Biochemist: One tyrosine on the target sits ringed by loops from both antibody chains. The target is an HTH LytTR-type domain-containing protein from Vagococcus, possibly just one domain of it.

Target: MNTYVKVNNHISNATIHFLKNHLYITSHQGYFKGQTISLKCQDIYYVTSTSVFGGKQICFSYENTYYTLYTQGLGMADYFERHLGL

Starting Fv: VH: EVQLQQSGPGLVKPSQTLSLTCAISGDSISSKSYHWNWIRQSPSRGLEWLGRTYYRLSWTNDYAVSVKSRITINPDTSKNQFSLQLNSVTPEDTAVYYCARVLFSSTPSDTYVKMDVWGQGTMVTVSS VL: QAVVTQPASVSGSPGQSITISCTGTSSDVGDFELISWYQQHPGKAPKLIIYEVSKRPSGISYRFSGSKSGNTASLTISGLQAEDEANYYCSSLGKDTSFGGGTKVTVL

How do they meet?

Structural biologist: Numbering sequentially along each chain, that is target Tyr46, surrounded by heavy His35, Val102, Phe104 and Val113 and light Leu34. Nearby, heavy Arg56 hydrogen-bonds to the target backbone at Cys41, Ile44 and Leu84. All structures and binding changes here are computed, not measured.

Biochemist: What does the first trial, heavy Y54Q + S106V, do?

Structural biologist: Heavy Tyr54 in CDR-H2 grazes target Gln42 and Ile44, while heavy Ser106 in CDR-H3 hydrogen-bonds to target Thr48 and Thr50. The pair is predicted to diminish binding greatly. No reliable pose emerges, so losing the serine hydroxyl is only a possible cause.

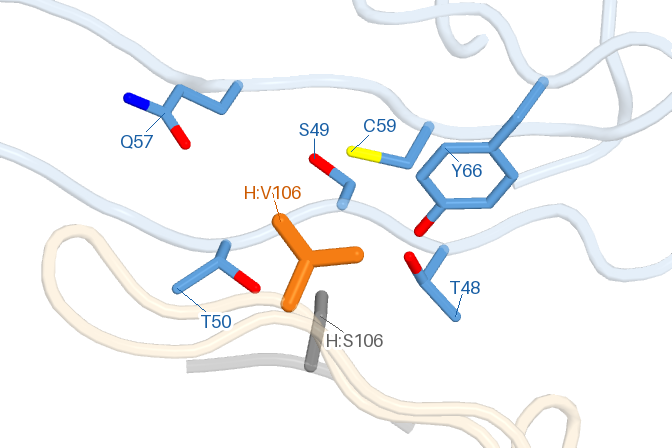
Heavy S106V near target Thr48 and Thr50, with the old side chain gray, the new one orange and target residues blue. Throughout, dashed lines are the polar contacts of just the one model drawn; the text goes by what most predictions agree on, which may be fewer bonds.

Biochemist: And light S27V?

Structural biologist: This CDR-L1 serine hydrogen-bonds through its backbone to target Asn64. Predicted binding hardly moves, so serine stays. Valine only brushes that asparagine, suggesting the bond contributes little.

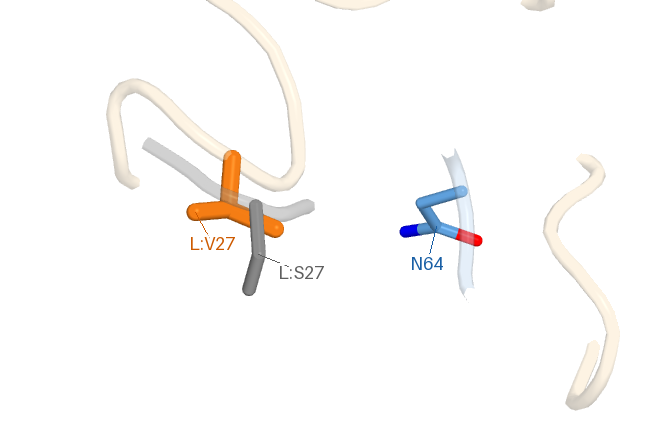
Light S27V beside target Asn64.

Biochemist: What about heavy T111H, in CDR-H3?

Structural biologist: The threonine lies against target Tyr66 and hydrogen-bonds to it. Histidine is predicted to boost binding, giving a new running best. It keeps the packing without the bond in this model, so its ring may simply offer the tyrosine a broader surface.

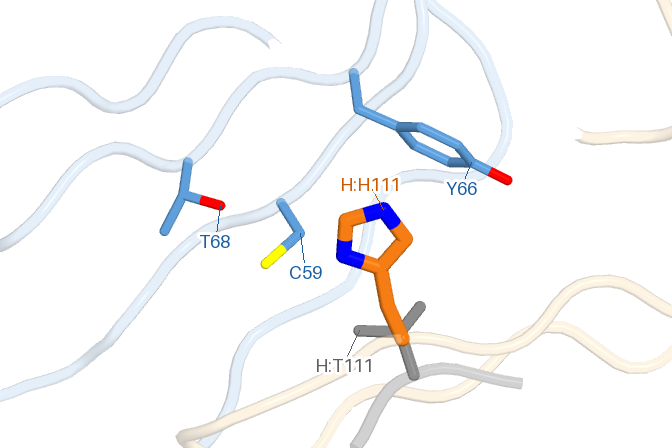
Heavy T111H with target Cys59, Tyr66 and Thr68.

Biochemist: How does heavy F104A fare on that background?

Structural biologist: The CDR-H3 phenylalanine spans target Tyr46, Val47 and Thr48. Trimming it is predicted to diminish binding. Alanine reaches only the tyrosine, which also loses a backbone hydrogen bond from light Leu93. The large ring probably buries surface that a methyl group leaves exposed.

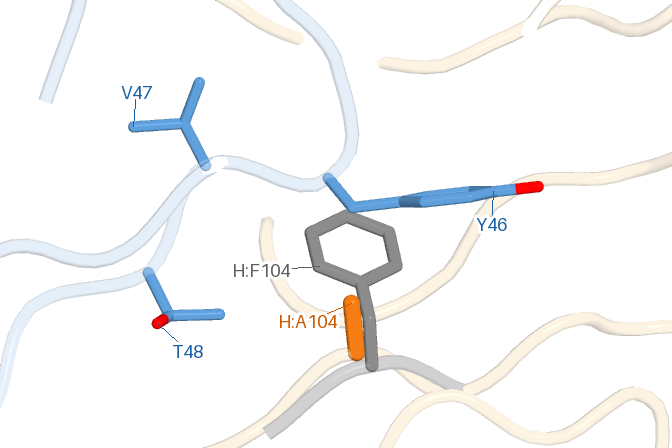
Heavy F104A with target Tyr46, Val47 and Thr48.

Biochemist: What happens with heavy P108G + light L93K?

Structural biologist: The CDR-H3 proline rests on target Thr50 and Val52, and the CDR-L3 leucine makes that backbone bond to target Tyr46. Together the mutations are predicted to diminish binding. Both new residues merely skim the target, heavy Val102 leaves target Tyr46, and heavy Ser106 loses a bond to target Thr50. Either mutation could be loosening the fit.

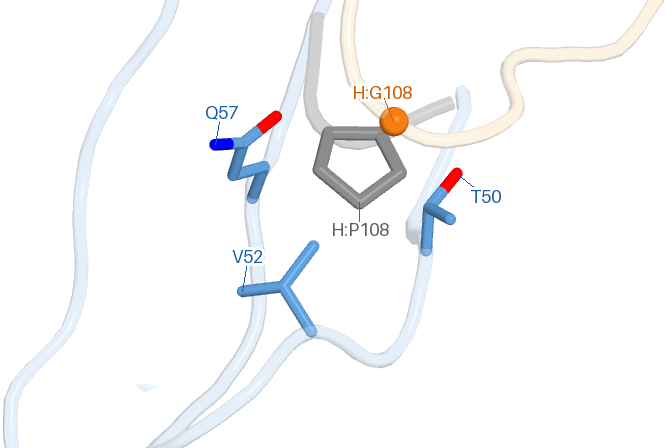
Heavy P108G near target Thr50, Val52 and Gln57.

Biochemist: And heavy R52K + light E33G?

Structural biologist: The CDR-H2 arginine grazes target Tyr45 and Tyr46, while the CDR-L1 glutamate has no lasting contact. This pair is predicted to boost binding and joins the running best. Neither new residue does much at the interface, but heavy Pro108 gains contacts with target Lys6, Gln57 and Thr68 as heavy Ser106 loses its hydrogen bonds. That trade does not clearly explain the gain.

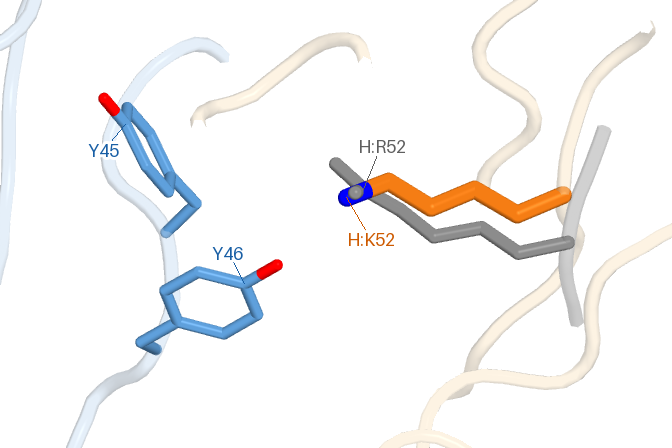
Heavy R52K beside target Tyr45 and Tyr46.

Biochemist: What comes of heavy S105K + P108E, both in CDR-H3?

Structural biologist: The serine brushes target Thr48. The proline now makes a backbone bond to target Lys6 and lies against target Gln57, Cys59, Thr68 and Tyr70. Replacing both is predicted to boost binding, and they carry forward.

Heavy Lys105 still only brushes the threonine, while heavy Glu108 meets target Val52 and bonds through its backbone to target Gln57. Heavy Ser106 regains hydrogen bonds and heavy Phe104 regains target Thr48, though light Phe32 leaves target Asn64, Thr65 and Tyr66. The loop may sit better along the target strand, through either mutation or both.

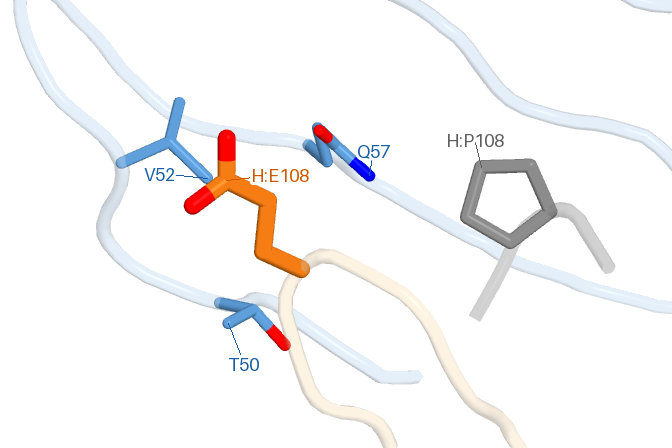
Heavy P108E near target Thr50, Val52 and Gln57, with the old binder laid onto the new pose.

Biochemist: How about heavy T107S + light L93F?

Structural biologist: The CDR-H3 threonine lightly touches target Thr50 and Gln57, and the leucine now just grazes target Tyr46. The prediction is diminished binding. The new serine packs against target Thr50, the phenylalanine stays peripheral, and light Lys95 gains a salt bridge to target Asp43. However, heavy Ser106 loses its side-chain bonds and heavy Val102 its packing, which may outweigh the gains.

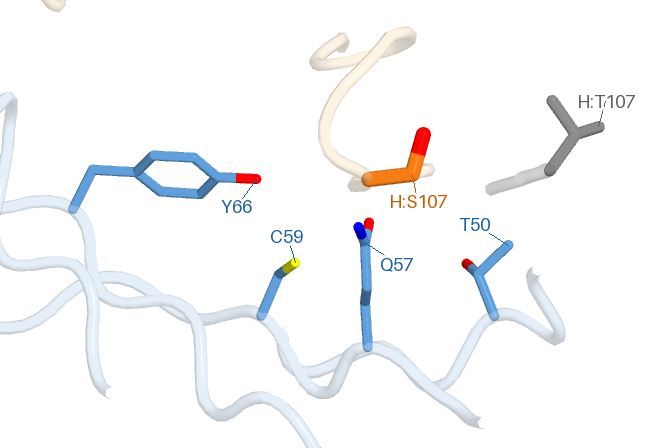
Heavy T107S near target Thr50 and Gln57, with the old binder laid onto the new pose.

Biochemist: And heavy F104H + light L93F?

Structural biologist: Heavy Phe104 covers target Tyr46 through Thr48, with the leucine at the tyrosine's edge. This trial is predicted to diminish binding sharply. Both new rings meet the tyrosine, but histidine misses target Val47 and Thr48, and heavy Val102 and Ser106 again lose contacts. As with alanine, reduced hydrophobic cover is plausible, though the light mutation may contribute.

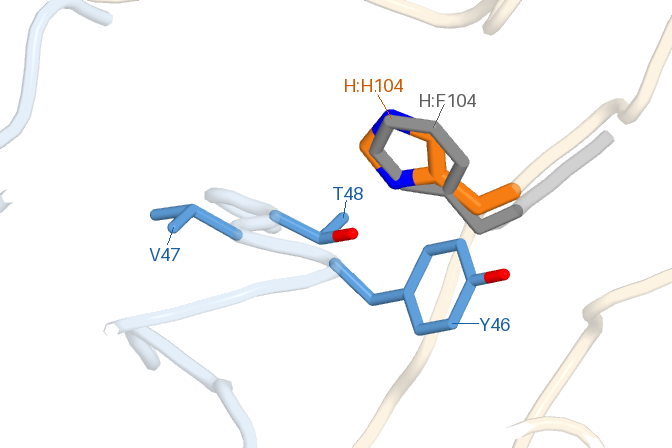
Heavy F104H with target Tyr46, Val47 and Thr48.

Biochemist: What does light F32S do?

Structural biologist: In the running best, this CDR-L1 ring leans on target Asn8 and Asn9. Binding is predicted to stay about level, and phenylalanine is retained. Serine hydrogen-bonds to target Asn8 and the backbone of target Asn64, so polar contacts seem to compensate for lost packing.

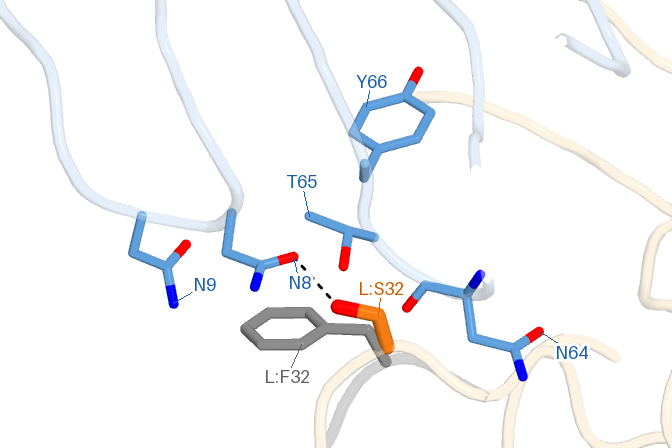
Light F32S among target Asn8, Asn9 and Asn64.

Biochemist: What of heavy H35L + H111F?

Structural biologist: Heavy His35 in CDR-H1 touches target Tyr46, and heavy His111 now both packs against and hydrogen-bonds to target Tyr66. Swapping them is predicted to diminish binding. Leucine keeps its contact and phenylalanine reaches both tyrosines, but the histidine's bond disappears, as does heavy Val102's packing. Polar rings may suit these sites better, although neither mutation is isolated.

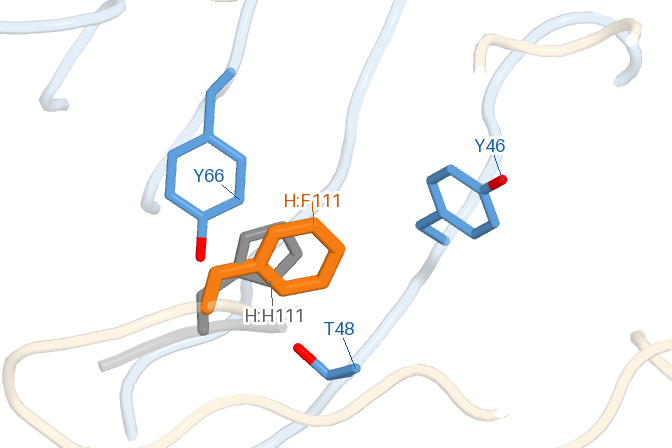
Heavy H111F with target Tyr46, Thr48 and Tyr66.

Biochemist: And light D31L + L93F?

Structural biologist: The CDR-L1 aspartate has no stable target partner, and light Leu93 skims target Tyr46. The combination is predicted to diminish binding markedly. The replacements engage no more than before. Light Lys95 gains its salt bridge and light Phe32 shifts, while heavy Val102's packing and light Ser27's bond vanish. These changes hardly explain so large a drop.

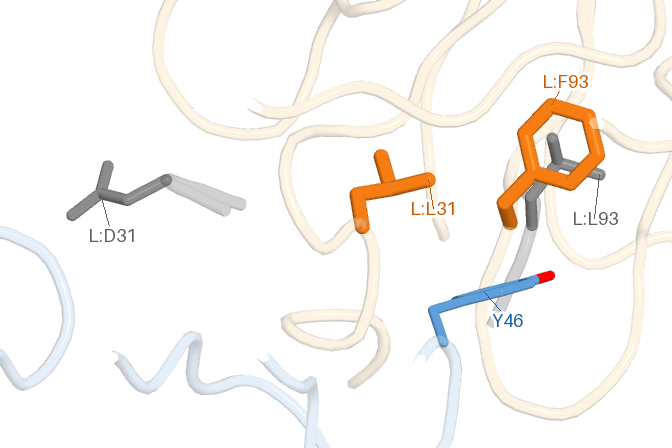
Light D31L + L93F with target Tyr46.

Biochemist: How does heavy V113I turn out?

Structural biologist: This CDR-H3 valine sits against target Tyr46. The extra carbon is predicted to diminish binding. Isoleucine still meets the tyrosine, but heavy Phe104 loses target Thr48, suggesting a snug space where added bulk displaces a neighbor.

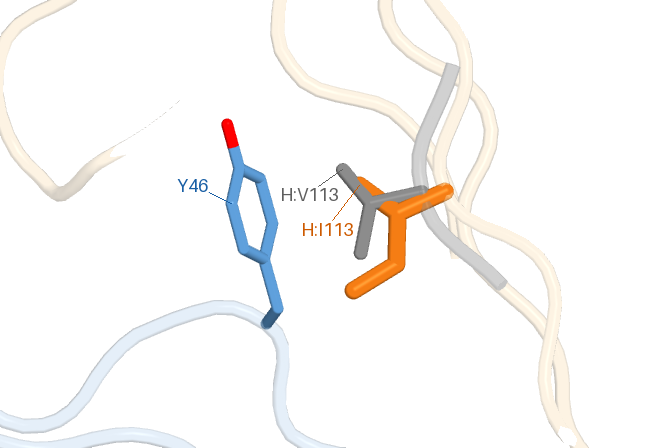
Heavy V113I beside target Tyr46.

Biochemist: What about heavy E108D + light D31L?

Structural biologist: The glutamate contacts target Val52 and makes a backbone bond to target Gln57, while light Asp31 has no steady partner. Predicted binding is diminished. Heavy Asp108 keeps the packing but loses the bond. Light Leu31 reaches target Asn64, while light Ser27 and Phe32 lose their contacts. The shorter acid or a disturbed CDR-L1 could be responsible.

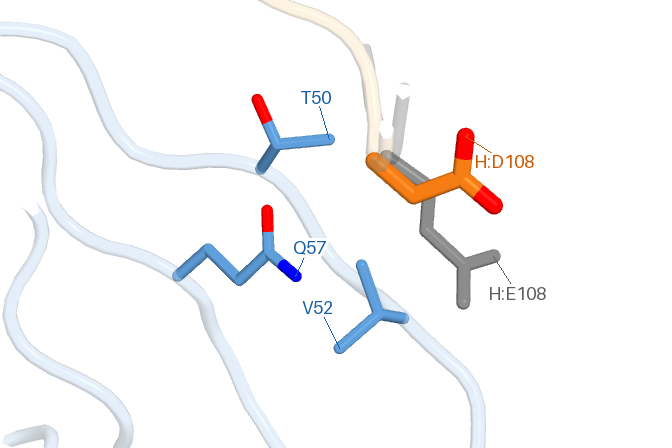
Heavy E108D near target Thr50, Val52 and Gln57.

Biochemist: And light L34F + L93S?

Structural biologist: Light Leu34 in CDR-L1 presses on target Tyr46, which light Leu93 only brushes. These mutations are predicted to diminish binding. Phenylalanine adds contact with target Tyr66 and serine remains marginal, but heavy Val102 loses its packing and light Phe32 moves to target Asn64. The larger ring may crowd the site, or the lost leucine may have supported it.

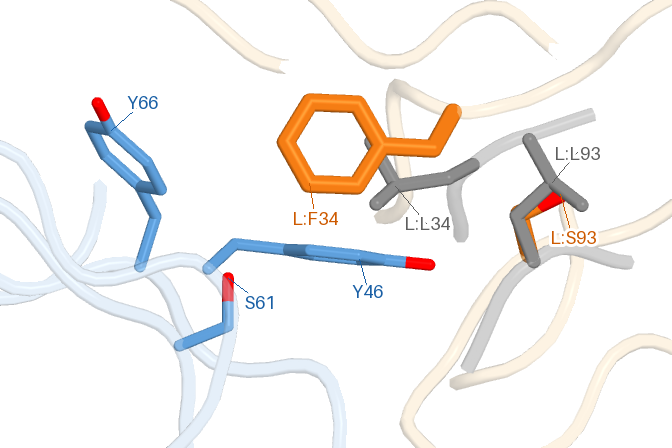
Light L34F + L93S with target Tyr46, Ser61 and Tyr66.

Biochemist: Which design is best overall?

Structural biologist: The one carrying heavy R52K + S105K + P108E + T111H and light E33G. That set is predicted to boost binding greatly over the start, with moderate confidence in the modelled interface.

Final Fv: VH: EVQLQQSGPGLVKPSQTLSLTCAISGDSISSKSYHWNWIRQSPSRGLEWLGKTYYRLSWTNDYAVSVKSRITINPDTSKNQFSLQLNSVTPEDTAVYYCARVLFKSTESDHYVKMDVWGQGTMVTVSS VL: QAVVTQPASVSGSPGQSITISCTGTSSDVGDFGLISWYQQHPGKAPKLIIYEVSKRPSGISYRFSGSKSGNTASLTISGLQAEDEANYYCSSLGKDTSFGGGTKVTVL

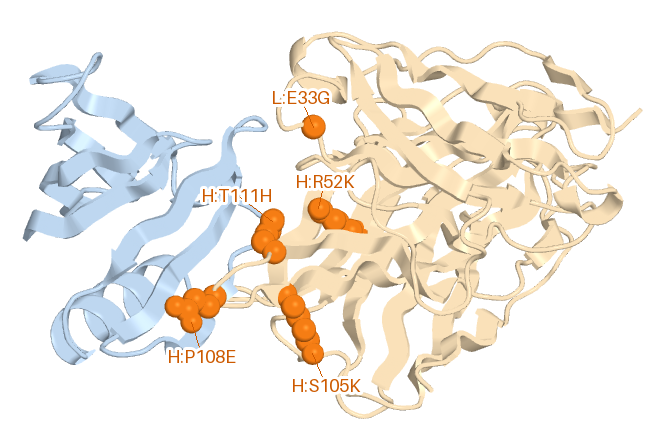
The whole final complex, with the target pale blue, the binder pale orange and side chains that differ from the start as orange spheres.

Biochemist: So what does this target want from a binder?

Structural biologist: The predictions favor a snug, largely hydrophobic collar around target Tyr46, built from heavy His35, Val102, Phe104 and Val113 and light Leu34. They prefer a large nonpolar ring at heavy 104, compact valine at heavy 113, and histidine at heavy 111 against target Tyr66.

Along the target strands, the favored design offers a hydroxyl at heavy 106 to target Thr48 and Thr50, and glutamate at heavy 108 beside target Val52, though neither is tested alone. Heavy Arg56 holds the target backbone and heavy Leu57 covers target Leu84 and Gly85, with no alternatives tried. Light 27 and 32 appear more tolerant.

The predictions argue against shrinking heavy Phe104 or enlarging heavy Val113. They also suggest caution with light Leu93, whose replacements, always paired with another mutation, all accompany weaker predicted binding. A new contact seems worth little if it unsettles the packing around target Tyr46.